Researcher: The target is an Xre family DNA-binding transcriptional regulator from Stenotrophomonas, or possibly one domain of it. The site lies mainly on helices toward its C-terminus, and the design is a 93-residue minibinder.

Target: MSHHLRMTFLAKNLRFLARNAHIKQAALGERLGVQQSTVQRIMSGATEYPRLDSLLAITSFFNCSLDDLIYRDMELDGPGSSQVMGFADDTMAQAVELLHMLAELRPDDARFRRVSWRAIQVTAKAITKAEGSQKDAVRMILEELVKE

Starting binder: MLEELKEILREIKESDDLEEKKKLIRKFLKKFRILVEEYEDDEDIPNIAALAILTGEAIVSKKAEKLTPEQMNALITAFLVYAEAALEEIEAQ

This is the structural model for those sequences.
Amino acid sequence: MSHHLRMTFLAKNLRFLARNAHIKQAALGERLGVQQSTVQRIMSGATEYPRLDSLLAITSFFNCSLDDLIYRDMELDGPGSSQVMGFADDTMAQAVELLHMLAELRPDDARFRRVSWRAIQVTAKAITKAEGSQKDAVRMILEELVKE
Amino acid sequence: MLEELKEILREIKESDDLEEKKKLIRKFLKKFRILVEEYEDDEDIPNIAALAILTGEAIVSKKAEKLTPEQMNALITAFLVYAEAALEEIEAQ
């Protein structure tokens, strides 16, 4: 084990969790019941060892474990054991594939340069809600982009 | 402008007429593009808005004439999901 960890992913994970839940940073303190200045310091990495009550407010609100909050790269490896996805793995894979294909088809379009986790979730919702033909919805979008 | 765009989306959902939906989508896109420019630095809004614009443009294009009614309804459903999500993100600002 070459990795020396303290709260290696705390700041990154709090930013990810807030983004994933559609909570802007300015509102996060109120939603957690924690001073906004405390939230800012955690999210910026300025507070390496926050108080336990702050950590428990975060884990309770986002329904995740303290171990995952600190040691799991949630953005890269997924959020862990919490209720993260409302969609089947196959649907989430289709959403990721669609967004990556759009980024490849439009390499100069800054809007697709970095695919956000939120956009993946919304795409999965669109695929799930499309009646009758989820593959056809994806294919129709790609055909439009290619022919232009 | 936000409330006007939300009302247009409601009208699209409630309409039973494809040509009326297309007219409303064109109206939505004209106003929506202006609003979205204010958020080009946001982490999520530009990505989601681009998807709404791409699906909306596809619906009103001549290329959509080759789609079955089922495929067209799927594309309209996708547009509504992206458009509603984008407005939700903007409203949360």

Modeller: The starting design meets that site chiefly through helices 3 and 5. All structures and outcomes here are computed, and none reflects a measured affinity. Each variant is built on the best design so far, the baseline, and compared with it.

Researcher: Does L54R, in binder helix 3, improve or worsen binding?

Modeller: It is predicted to worsen it, so leucine stays. L54 rests against target F112. Arginine keeps that contact and forms a salt bridge with target D109, but brings positive charge close to target R106 and R111. Repulsion may outweigh the new pairing.

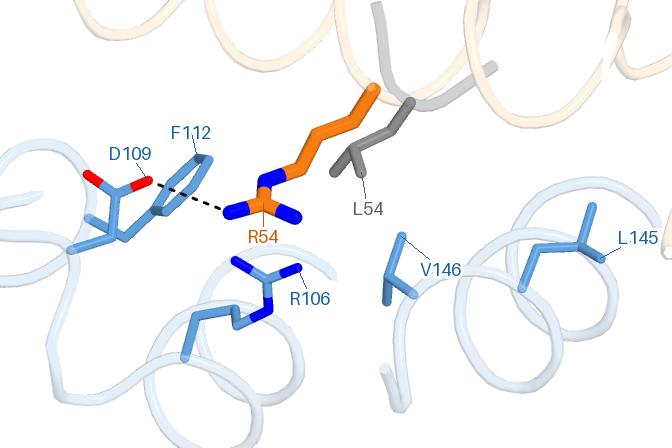
L54R beside target R106, D109 and F112, with the old side chain gray, the new one orange and target residues blue. Here and below, any dashes link polar atoms that lie close in one sampled model; the text counts only contacts that most of the models share.

Researcher: Does V81L, in helix 5, bind more tightly than the baseline?

Modeller: No, about as tightly in the prediction, and valine stays. Valine touches target K125, A126 and K129. Leucine keeps the first two, while binder A85 loses target V122. The extra bulk seems tolerated without adding anything.

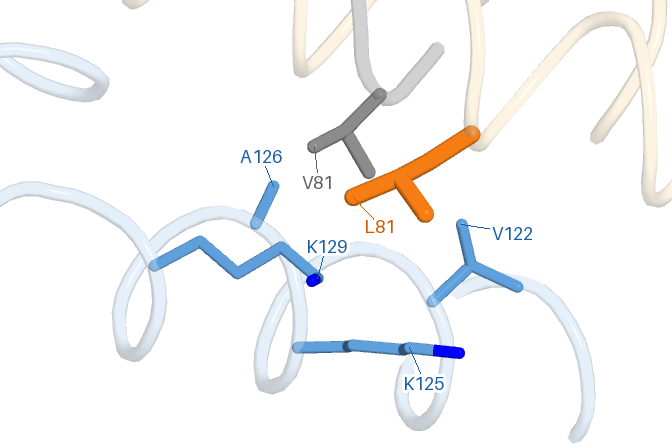
V81L with target V122, K125, A126 and K129.

Researcher: Does the loop substitution S61A hurt binding?

Modeller: No, predicted binding is essentially unchanged, so it is not kept. Neither serine nor alanine makes a lasting contact with the target, which probably explains why the hydroxyl is dispensable.

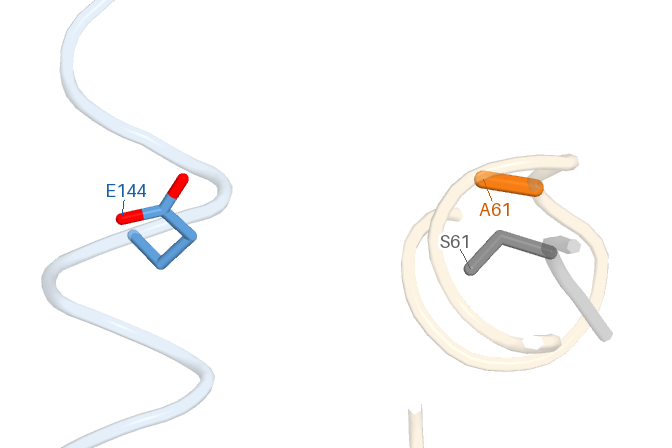
S61A with target E144.

Researcher: Does Y82L, in helix 5, hold on more tightly?

Modeller: Seemingly not; its modelled grip stays similar, and tyrosine remains. The tyrosine lies against target V122, T123 and A126 and hydrogen-bonds to T123. Leucine keeps only V122 and A126, while binder L51 shifts from target L99 and F112 to T123. Nonpolar packing may supply much of this position's value.

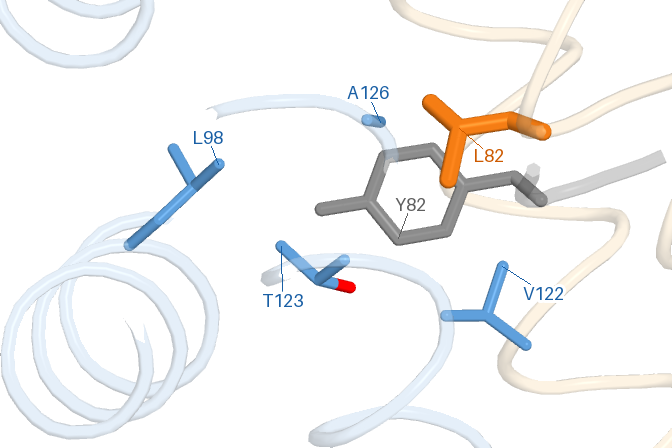
Y82L with target L98, V122, T123 and A126.

Researcher: Does L54N outperform the baseline?

Modeller: No, it is predicted to underperform badly and is dropped. Leucine's contact with target F112 gives way to a complex too uncertain to interpret. A short polar amide is plausibly a poor partner for that aromatic ring.

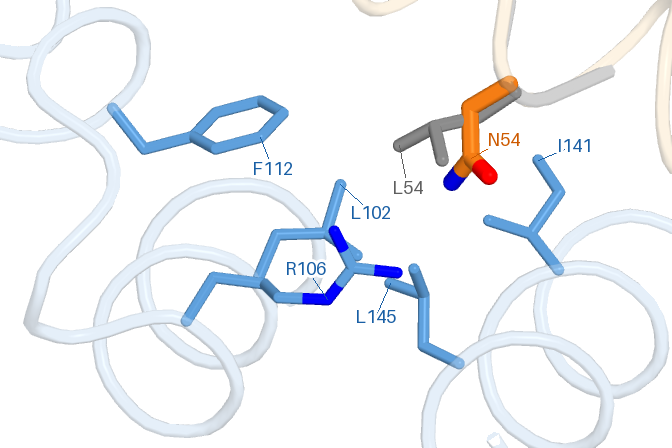
L54N laid onto the earlier design's pose, with target L102, R106, F112, I141 and L145.

Researcher: Is E70K+V81G, both in helix 5, better or worse for binding?

Modeller: Worse, by prediction, so neither is kept. Binder position 70 trades target G132 for Q134. Glycine gives up valine's contacts with target K125, A126 and K129 and only grazes V122. Lost packing and glycine's weak helix preference could both matter, but the substitutions cannot be judged separately.

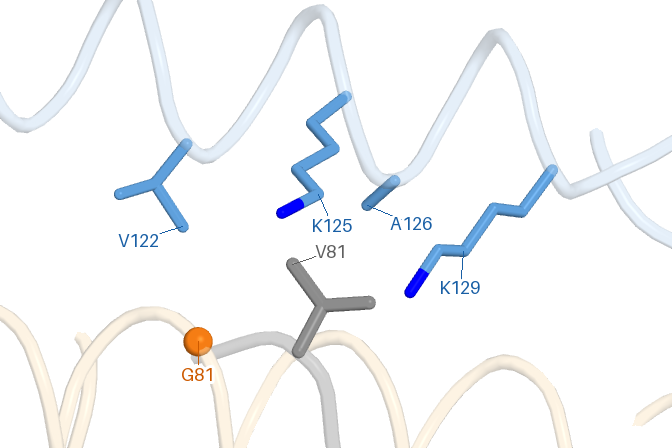
V81G with target V122, K125, A126 and K129.

Researcher: Is binding tighter with T55H, in helix 3?

Modeller: Yes, it is predicted to be tighter, and this becomes the baseline. Threonine has no consistent target contact, whereas histidine just reaches target V138 and L142. Binder L54 also gains target L102, though binder V81 loses target K129. The larger ring may help fill the interface, but such light contacts are only a partial explanation.

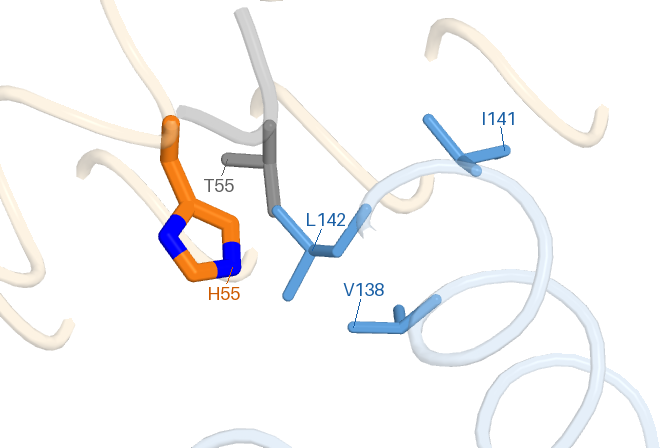
T55H with target V138, I141 and L142.

Researcher: Does V81A, in helix 5, hurt binding?

Modeller: Yes, it hurts predicted binding severely, so valine stays. Valine now touches target K125 and A126, and alanine retains only A126. Binder Y82 also loses its hydrogen bond to target T123. Alongside the leucine and glycine variants, this suggests the position needs at least valine's bulk.

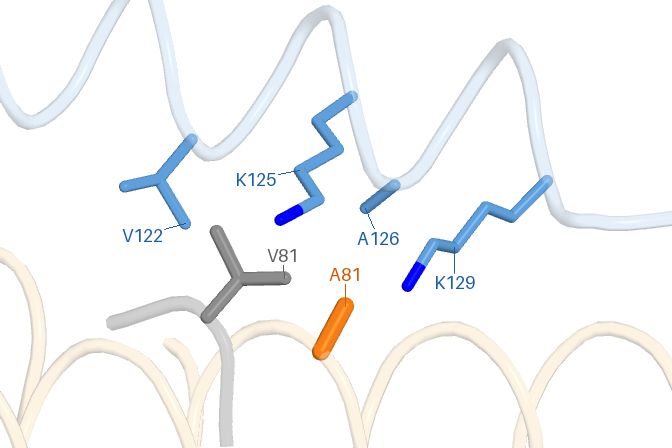
V81A with target V122, K125, A126 and K129.

Researcher: Does E43R+P46Y, in helix 3, hold the target more firmly?

Modeller: Seemingly yes; the modelled grip improves, and both are carried forward. In this baseline E43 only brushes target R114 and S116. Arginine lies against R114 and hydrogen-bonds to its backbone, despite their like charges. Tyrosine, like proline, contacts target R111, and binder N47, I48 and H55 gain target V115, V122 and Q134, respectively. The helix may sit more snugly, but neither substitution can take sole credit.

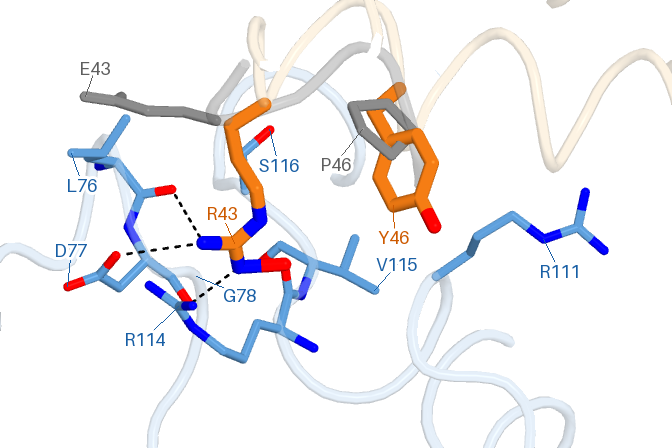
E43R+P46Y with target R111, R114, V115 and S116.

Researcher: Does L67M+A78D, in the loop before helix 5 and the helix itself, outperform the baseline?

Modeller: No, it falls far short in the prediction and is discarded. Binder L67 nestles against target A137, M140 and I141, and binder A78 against target Q134. The variant has no reliable modelled placement. Burying aspartate's charge could be costly, though methionine may also contribute.

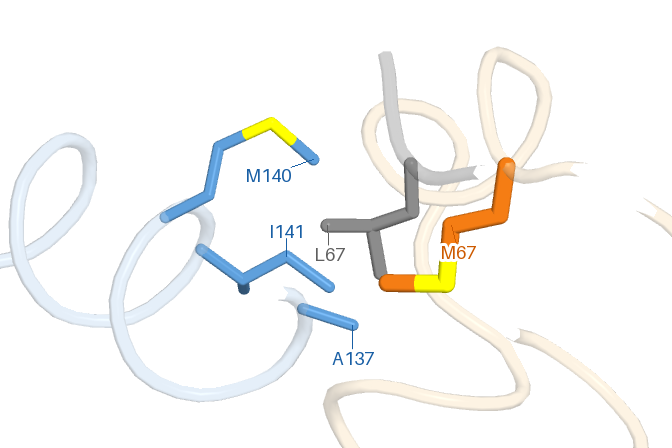
L67M with target A137, M140 and I141.

Researcher: Does L54M improve or worsen binding?

Modeller: It worsens predicted binding, so leucine stays again. Leucine touches target F112 and L142; methionine keeps F112 and reaches L102 and R106, but leaves L142. Binder H55 and Y82 both lose hydrogen bonds to target Q134. With arginine and asparagine also faring worse, I infer that leucine's branched shape matters as well as its hydrophobicity.

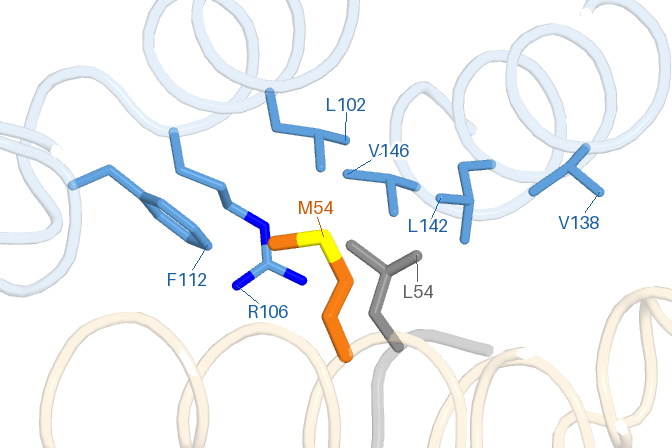
L54M with target L102, R106, F112 and L142.

Researcher: Does R43K+I48V, in helix 3, bind more tightly?

Modeller: No, its computed binding is about equal, and the baseline stands. Lysine loses arginine's hydrogen bond to the target R114 backbone and only skims target S116. Valine keeps isoleucine's contacts with target A119 and V122 and adds R118. Both substitutions are conservative, and their effects could be small or could cancel.

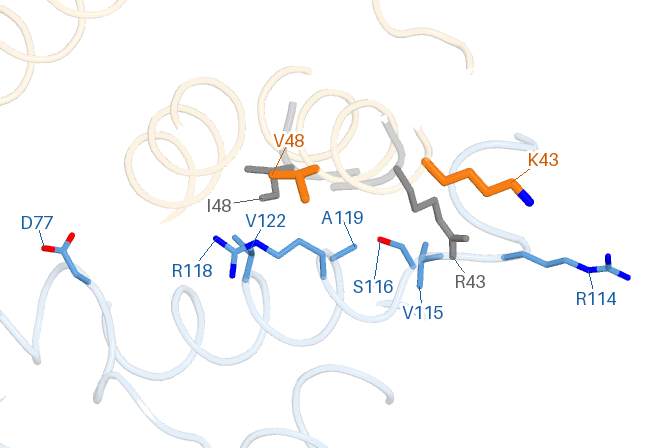
R43K+I48V with target R114, S116, R118, A119 and V122.

Researcher: Does I53E, in helix 3, hurt binding?

Modeller: No, it is predicted to help, and it joins the baseline. Isoleucine has no persistent target contact, whereas glutamate forms a salt bridge with target R111. Binder L75 also gains target V138, though binder R43 and H55 loosen their contacts with target R114 and Q134. The benefit probably comes from giving R111 an oppositely charged partner.

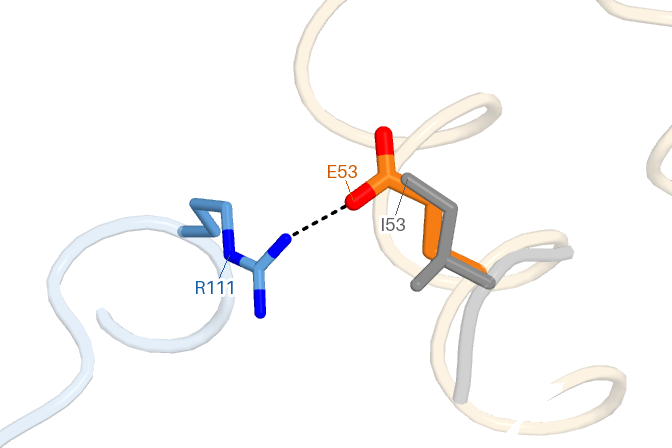
I53E with target R111.

Researcher: Does the loop substitution D17S strengthen the hold?

Modeller: Seemingly not; the predicted hold is similar, and aspartate stays. Neither side chain engages the target, so removing this charge probably has little bearing on the interface.

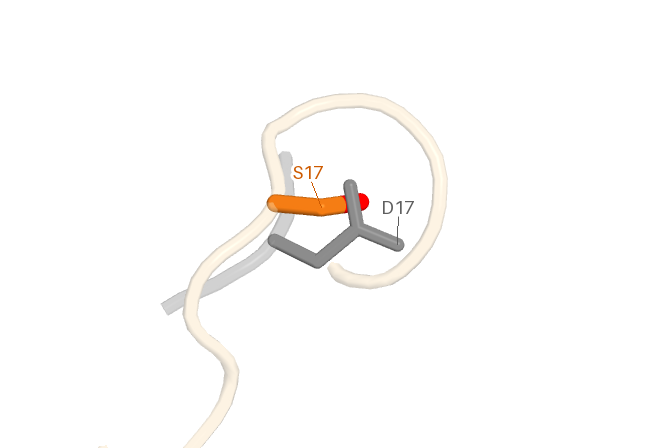
D17S, with no target residue close enough to be drawn.

Researcher: Does A50G, in helix 3, outperform the baseline?

Modeller: No, they are predicted to perform alike, and alanine stays. Its methyl group sits against target R111 and F112, which glycine hardly reaches. Binder Y46 gains target A110, perhaps making up for that loss.

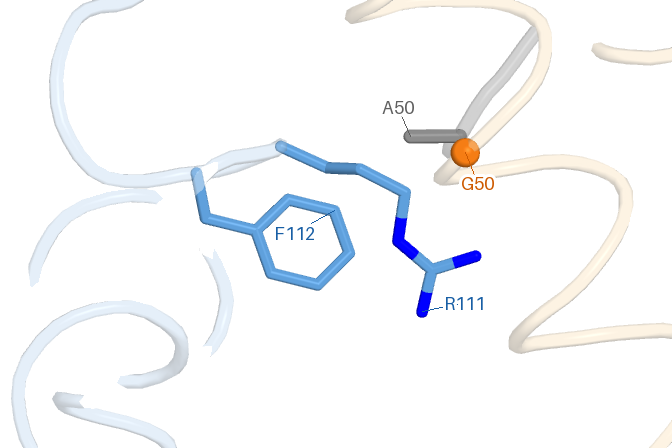
A50G with target R111 and F112.

Researcher: Does R43D+A64F, in helices 3 and 4, improve or worsen binding?

Modeller: It worsens predicted binding greatly, and neither is kept. Binder R43 now touches target Y49 and S116; aspartate instead forms a salt bridge with target R114. Binder A64 grazes target I141, while phenylalanine presses against I141 and E144. Elsewhere, binder K66 loses its salt bridge with target E144, and binder N47 and L54 lose target V115 and L102. The bulky ring may displace its neighbours, but either substitution could be responsible.

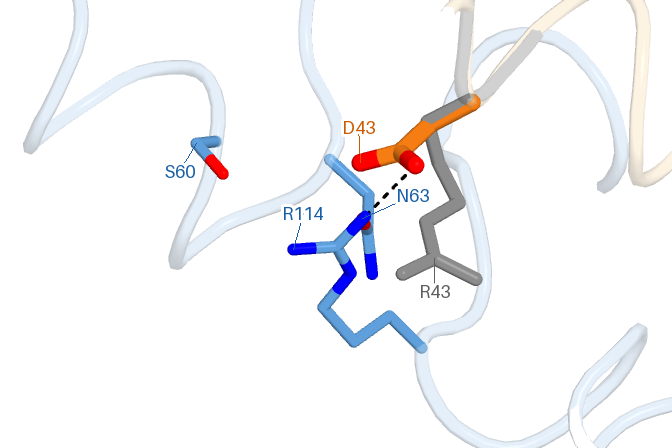
R43D with target S60, N63 and R114, showing the old binder laid onto the new pose.

Researcher: Which design is best overall?

Modeller: The one carrying E43R+P46Y+I53E+T55H. It is predicted to bind far better than the start, with a confidently modelled interface.

Final binder: MLEELKEILREIKESDDLEEKKKLIRKFLKKFRILVEEYEDDRDIYNIAALAELHGEAIVSKKAEKLTPEQMNALITAFLVYAEAALEEIEAQ

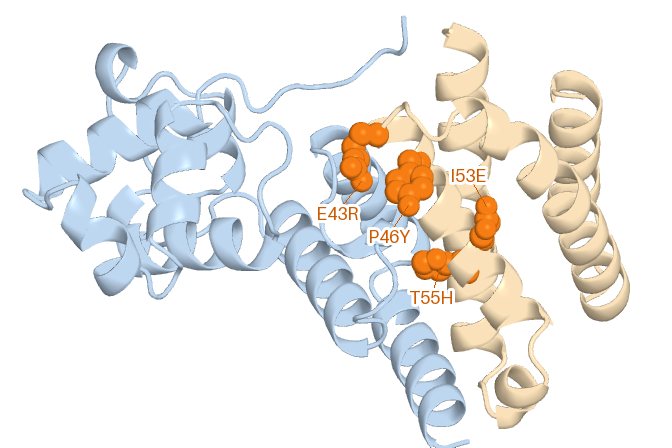
The whole final complex, with the target pale blue, the binder pale orange and side chains that differ from the start as orange spheres.

Researcher: What does this target want from a binder?

Modeller: The predictions favor a nonpolar centre with polar partners around it. In binder helix 3, L51 and L54 cover target L99, L102, F112 and L142, and leucine is preferred at 54 over every alternative tried. Histidine suits binder position 55, beside target V138, and glutamate suits 53, opposite target R111. Binder R43 and Y46 are favored as a pair, while nearby D44 and N47 hydrogen-bond to the target's R111 to S116 stretch.

In binder helix 5, the predictions favor valine or leucine at 81 and tyrosine or leucine at 82, facing target V122 to K129. Binder L67 and L75 cover the patch around target A137, and binder K63, K66 and E89 pair with target E148, E144 and R118, respectively, although their individual contributions are untested.

The predictions argue against polar or flexible replacements at binder position 54, shrinking 81, and the combinations L67M+A78D and R43D+A64F. A new salt bridge is no guarantee: the favored one uses a previously idle position and leaves the nonpolar centre intact.